Engineer: How does the starting design, a 69-residue minibinder, sit on its target, a cysteine hydrolase from Gammaproteobacteria?

Target: MSKTALIVIDVQESFKHAPYWDDTEFAGYAERQNKLISAARSKGWPVVFILHNAKSGVFSPESGYVRLMDFVDAREDDPVFNKWAHNAVLKTGLQEWLQEQGIEKIVVSGIRTEQCCESTTRLASDLGYKMEFVLDATLTFPMVHPLTGETVSPEQIRKHTALVLEKRFASIKFVEDYLVKS

Starting binder: MLSEEEKKELEEIKERYKKYRKIFDENPEEIFKDPKEYKRLMAEFQLAADRNDYKAMEKALDEIEENLK

Predicted starting complex, target first:
Amino acid sequence: MSKTALIVIDVQESFKHAPYWDDTEFAGYAERQNKLISAARSKGWPVVFILHNAKSGVFSPESGYVRLMDFVDAREDDPVFNKWAHNAVLKTGLQEWLQEQGIEKIVVSGIRTEQCCESTTRLASDLGYKMEFVLDATLTFPMVHPLTGETVSPEQIRKHTALVLEKRFASIKFVEDYLVKS
Amino acid sequence: MLSEEEKKELEEIKERYKKYRKIFDENPEEIFKDPKEYKRLMAEFQLAADRNDYKAMEKALDEIEENLK
Repeated sequence: MSKTALIVIDVQESFKHAPYWDDTEFAGYAERQNKLISAARSKGWPVVFILHNAKSGVFSPESGYVRLMDFVDAREDDPVFNKWAHNAVLKTGLQEWLQEQGIEKIVVSGIRTEQCCESTTRLASDLGYKMEFVLDATLTFPMVHPLTGETVSPEQIRKHTALVLEKRFASIKFVEDYLVKS
Repeated sequence: MLSEEEKKELEEIKERYKKYRKIFDENPEEIFKDPKEYKRLMAEFQLAADRNDYKAMEKALDEIEENLK
């Protein structure tokens, strides 16, 4: 059996203060994120949190917003790694921790679907990890397409992320896939 | 940047952006001299926000305001 970890990427207060923050999908996402954490714990999987940092703004350490959102069902002894780039693996200590723990499979969740979650998935897949991307346990926001001017919805973004990852870099999953009842 | 002044600046930028976001979705042709330029500027704002470039965010908002009829 593959040794598995759940990674919860960038679920931090910083996003609530970003100009692009849109809370339309947030409540549903938060519920699903905690269901996934609970399922991971019942399976005996370590639950790992990642925090994103930048030199300035709401993602800077000095902002006071680089901390888990209040809703997150985190435990005192859960590992937490800090990152300064989009992927969670390079130069964070996460890769060393995964190797030390003998982790072979990574389950990805968090914020944003098409950014840090996708970047981490692509890179970890190239490093040889078996990847599961829990699509409905990720969150993103509407984007204005810089070439066309059209607003691209979170649903359209998730559709594209699933398209490019499925059977290429990861298996696309949903929170229901991890619940005991089948 | 962490000062209380910077937090206030971020909130002001956020409030300005919210003001125009609804306009973008409803009636840009009735409000803006050049609706295509408005859309381009909104995309520039989002890109600037992704890189935490407050000067570029503020410039984009200033140019949006200059585009009003």

Analyst: Its three helices find no reliable placement there. Every structure and outcome here is computed, with no binding measurements behind it. Each mutant is compared with the baseline, the best design so far.

Engineer: Does Y17V/Y54S leave binding intact?

Analyst: No, it impairs predicted binding. Helices 1 and 3 each lose an aromatic ring, but neither design docks convincingly, so the cause is unclear.

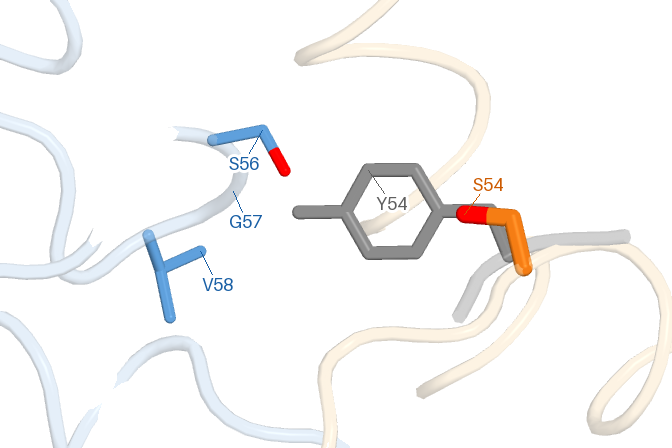
Y54S near target S56, G57 and V58, with the old side chain gray, the new one orange and target residues blue. Throughout, dashed lines are the polar contacts of just the one model drawn; the text goes by what most predictions agree on, which may be fewer bonds.

Engineer: Is Y54R predicted to bind more strongly?

Analyst: No, it appears comparable. A positive charge replaces the helix 3 ring, and the binder remains unplaced.

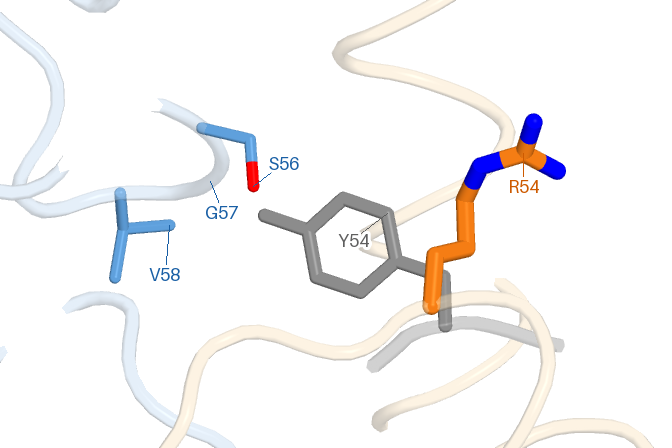
Y54R near target S56, G57 and V58.

Engineer: True or false: A43I/Q46L would outperform the baseline.

Analyst: False, it is predicted to underperform. Helix 2 becomes more hydrophobic without settling onto the target.

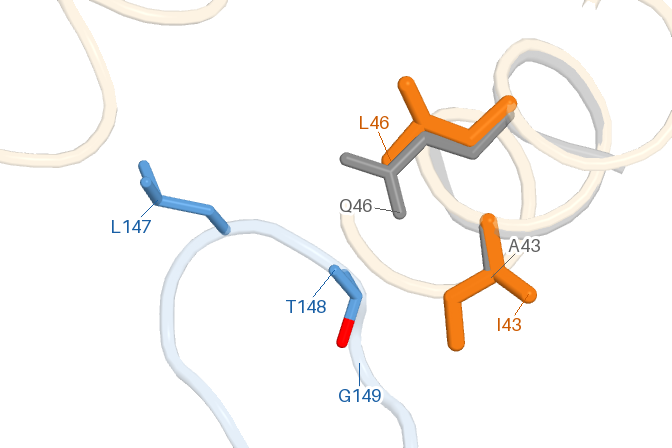
A43I/Q46L near target L147, T148 and G149, with the old binder overlaid on the new pose.

Engineer: What would you anticipate from M1H/N52F?

Analyst: A decline in predicted binding. Rings enter the N-terminus and the loop after helix 2, with no dependable contacts to explain the drop.

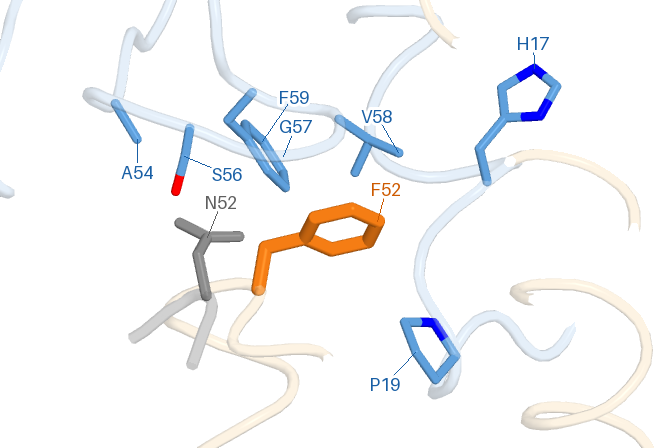
N52F near target H17, P19, A54 and S56 to F59.

Engineer: Does R21K preserve binding?

Analyst: Yes, the prediction is essentially untouched. Helix 1 keeps its positive charge, and the pose stays uncertain.

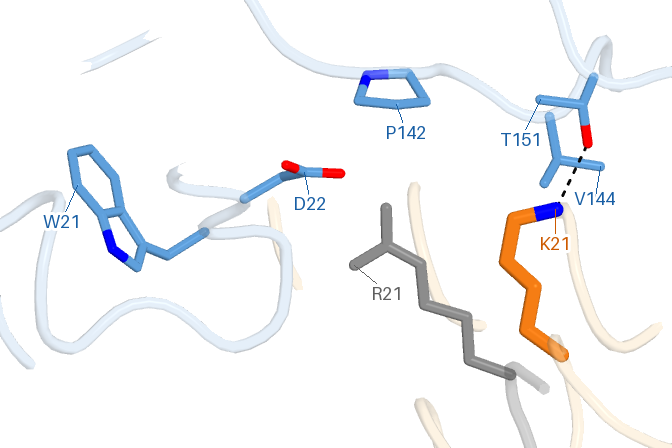
R21K near target W21, D22, P142, V144 and T151.

Engineer: Is M1F/L2A/N52D expected to bind more strongly?

Analyst: No, more weakly. These loop mutations again give no trustworthy pose, so the starting design remains the baseline.

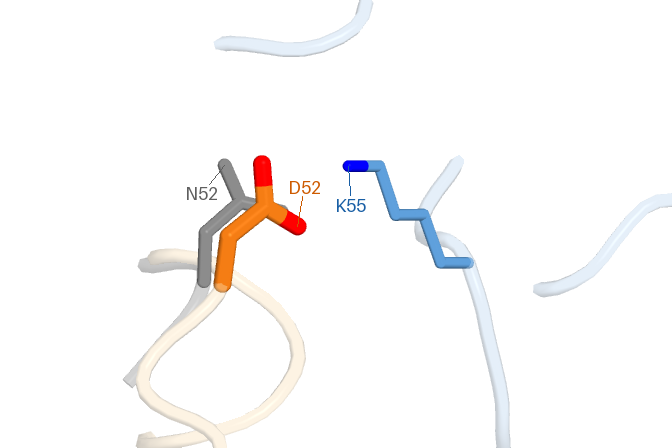
N52D near target K55, with the old binder overlaid on the new pose.

Engineer: True or false: D50L would beat the baseline.

Analyst: True, according to the prediction, and it becomes the baseline. A defined pose emerges, with L50 on helix 2 grazing target R112, Q115 and M143. Such light contact suggests that removing a carboxylate, which is costly to shield from water, may matter as much as new packing.

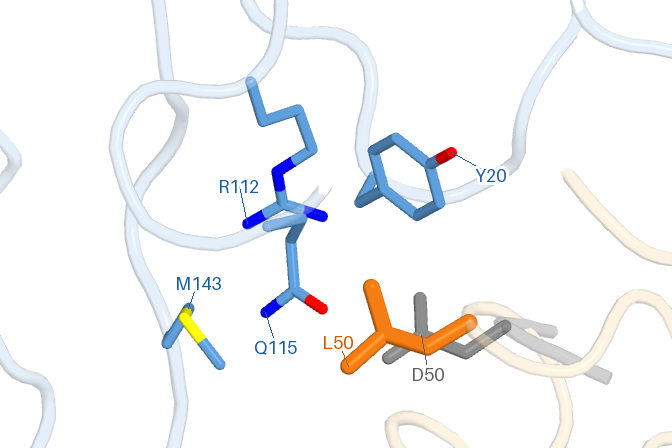
D50L near target Y20, R112, Q115 and M143.

Engineer: What do you expect from E11K/N52E?

Analyst: A decline in modelled binding, and the pose dissolves. In the baseline, E11 on helix 1 hydrogen-bonds to target H17, and loop residue N52 rests against target A54. Reversing the charge at 11 may spoil that bond, but neither mutation is isolated.

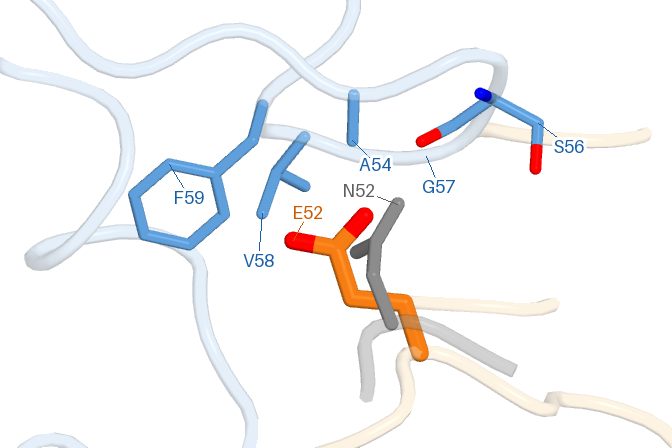
N52E near target A54 and S56 to F59.

Engineer: Does binding survive K39G/A43G?

Analyst: Yes, it is predicted to improve, and both mutations are kept. On helix 2, K39 packs against target G149 and A43 against target P146. The glycines only brush this loop: G39 at H145, P146 and G149, and G43 at P146. Glycine usually destabilizes helices, but here it may make room for the target.

The pose also shifts. Binder M1 gains a backbone hydrogen bond with target S63 and packs on target Y65, binder L2 moves from target E62 and S63 to V58, and binder L10 leaves target G57.

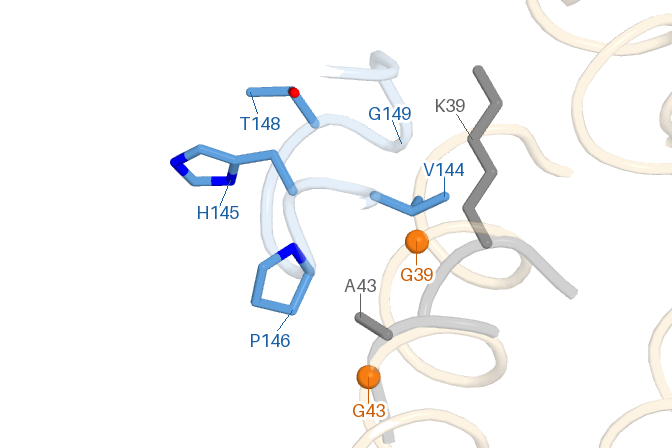
K39G/A43G near target V144, H145, P146, T148 and G149.

Engineer: Is F24M/P35K/N52E predicted to bind more strongly?

Analyst: Yes, and all three carry forward. On helix 1, M24 gives up the contact F24 makes with target G149. On helix 2, where P35 has no stable partner, K35 lies along target G149 and E150 and forms a salt bridge with E150. N52 only packs on target G57, whereas E52 covers S56 and G57 and hydrogen-bonds to the backbone of V58 and F59. Backbone NH groups suit a carboxylate, though N52E also appears in a weaker mutant, and no single mutation can take the credit.

Elsewhere, binder F45 and A49 reach target P19 and Y20 respectively, L2 moves to target G57, and M1 loses its bond and packing.

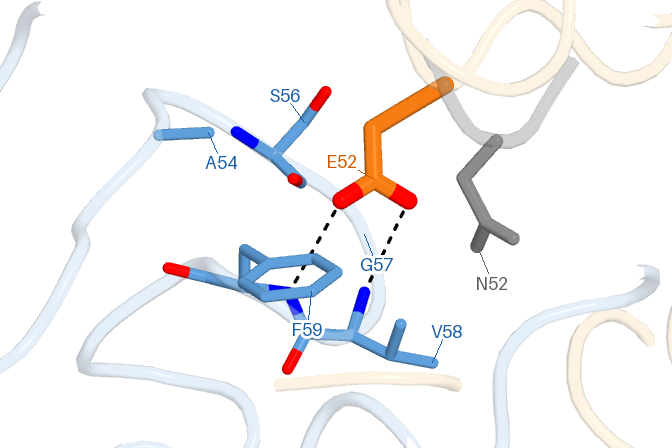
N52E near target A54 and S56 to F59.

Engineer: True or false: M1G would outperform the baseline.

Analyst: False, the two are predicted to tie, so M1 stays. Methionine skims target E62 and S63, while glycine makes a backbone hydrogen bond with E62. Binder L2 loses its contact with target G57, perhaps cancelling the gain.

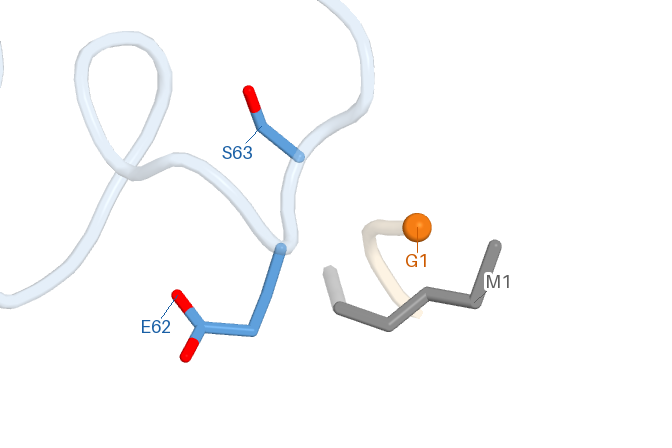
M1G near target E62 and S63.

Engineer: What would you anticipate from M42L/F45D/E52S?

Analyst: A steep predicted decline, with no reliable pose left. In the baseline, helix 2 residues M42 and F45 pack on target V144 and P19 respectively, and E52 binds the backbone of target V58 and F59. Aspartate is a poor partner for a proline ring and serine may be too short, but their effects cannot be separated.

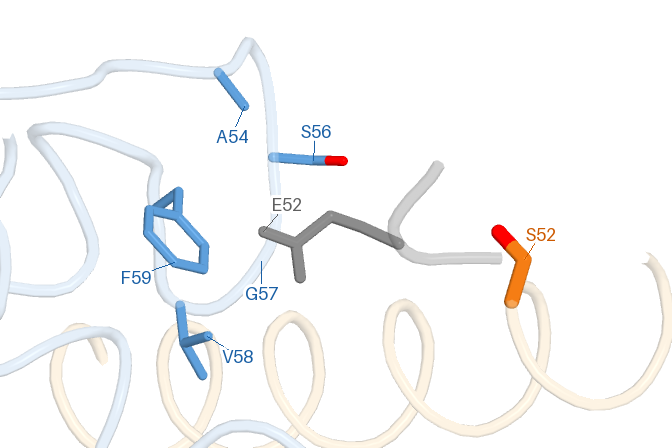
E52S near target A54 and S56 to F59, with the mutant overlaid on the earlier pose.

Engineer: Does K14F/R40L leave binding intact?

Analyst: No, predicted binding suffers badly and the placement is lost. K14 on helix 1 packs on target P19, where a rigid ring may fit poorly. R40 on helix 2 bonds to target P146 through its backbone, which leucine could also do, so any harm there is probably indirect.

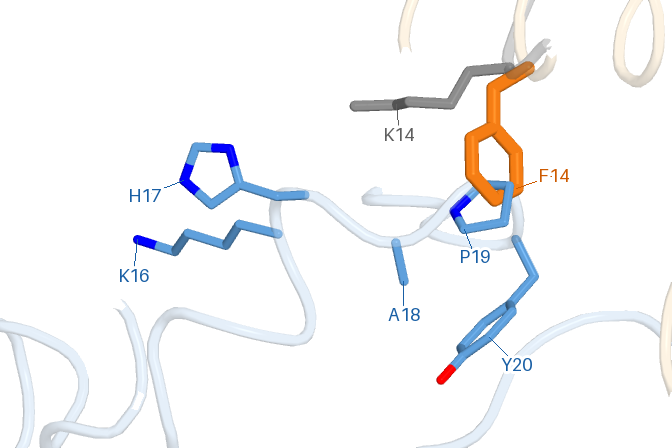
K14F near target K16 to Y20, with the mutant overlaid on the earlier pose.

Engineer: Is Y17D/M57Q expected to bind more strongly?

Analyst: No, more weakly. Y17 on helix 1 packs on target Y20, and M57 on helix 3 on target P19. Their polar replacements make only glancing contact, D17 with target H17 and P19, and Q57 with P19, suggesting this patch prefers nonpolar cover. The binder shifts, losing the salt bridge from its R21 to target D22 and bringing its E6 near the like-charged target E62.

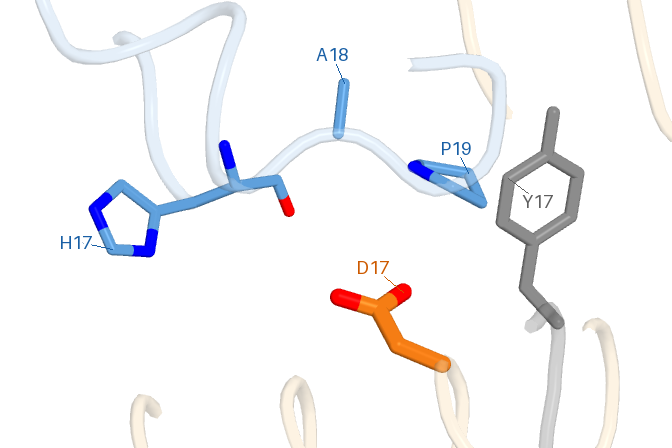
Y17D near target H17, A18 and P19, with the old binder overlaid on the new pose.

Engineer: True or false: K14F/D25Y/K35Y would beat the baseline.

Analyst: False, it is predicted to fall far short and has no settled pose. Gone are K14's packing on target P19, the hydrogen bond from helix 1 residue D25 to target T151, and K35's salt bridge with target E150. Both mutants containing K14F fare very poorly, which casts suspicion on it without isolating it.

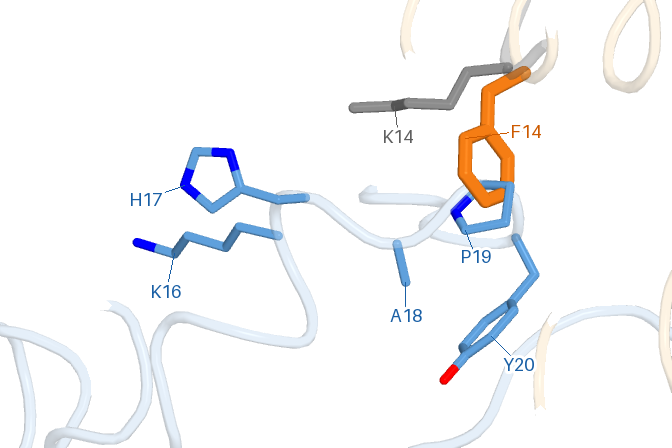
K14F near target K16 to Y20, with the mutant overlaid on the earlier pose.

Engineer: What do you expect from M1G/E15R/E58L?

Analyst: A predicted improvement, giving a new baseline. G1 again bonds to the backbone of target E62, while positions 15 and 58, on helices 1 and 3, make no lasting contact before or after. Since M1G alone ties, those two may help indirectly, through charge or helix packing. Binder I13 and Y17 take over target P19 from K14 and F45, K14 moves onto target H17, and R21 stops packing on target V144.

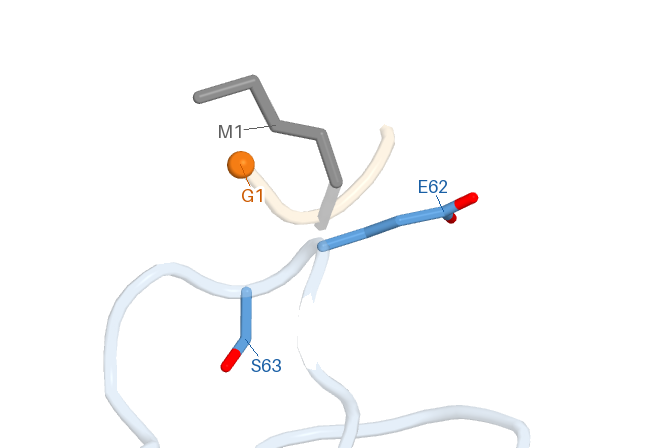
M1G near target E62 and S63.

Engineer: Does N27D preserve binding?

Analyst: Yes, and it improves the prediction, so it is kept. This loop position has no consistent target contact with either residue, so the benefit is probably indirect. Binder E6 gains a hydrogen bond to the backbone of target G57, and binder M24 now packs on target P142 and M143.

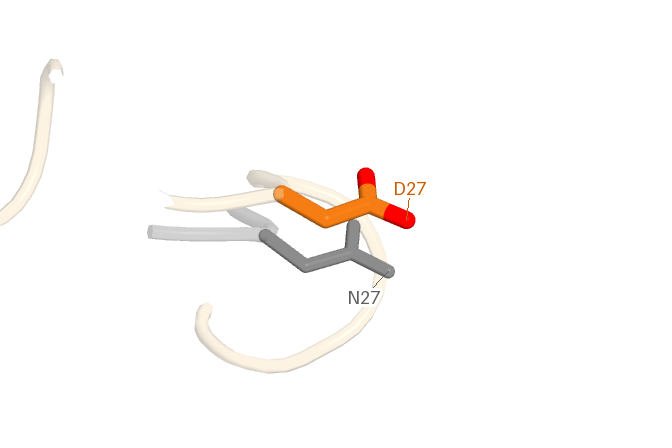
N27D, with no target residue close enough to draw.

Engineer: Which design comes out best overall?

Analyst: That last mutant, predicted to bind far better than the start and with a confidently modelled interface.

Final binder: GLSEEEKKELEEIKRRYKKYRKIMDEDPEEIFKDKKEYGRLMGEFQLAALREDYKAMLKALDEIEENLK

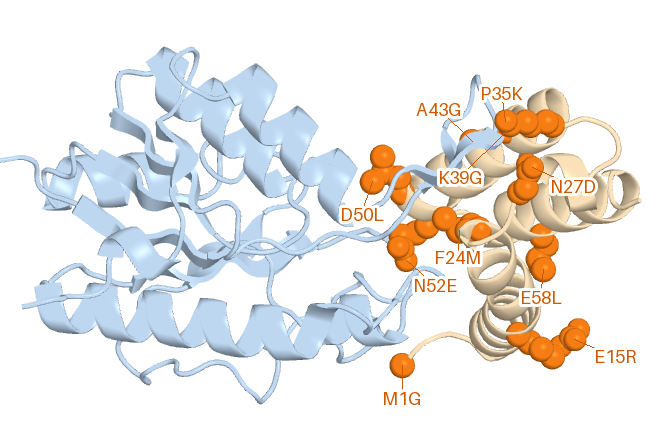
The final complex, with the target pale blue, the binder pale orange and side chains that differ from the start as orange spheres.

Engineer: What does this target want from a binder?

Analyst: The predictions favor covering three patches. Target P19 and Y20 take nonpolar packing from binder L10, I13, Y17, A49 and M57, flanked by K14 at target H17 and R21 pairing with target D22.

The target stretch from P142 to T151 suits methionines at binder 24 and 42, Y38 for packing, Q46 for a backbone hydrogen bond, and K35 opposite target E150, with glycines at 39 and 43 apparently leaving room.

The backbone of target G57 and V58 favors hydrogen-bonding side chains: binder E6, E52 and Y54.

The clearest single gains come from leucine replacing aspartate at binder 50, finally resting on target H86, and from aspartate at 27. On evidence from combined mutations, the predictions disfavor a ring at binder 14, polar replacements at 17, 45 and 57, and giving up K35 or E52.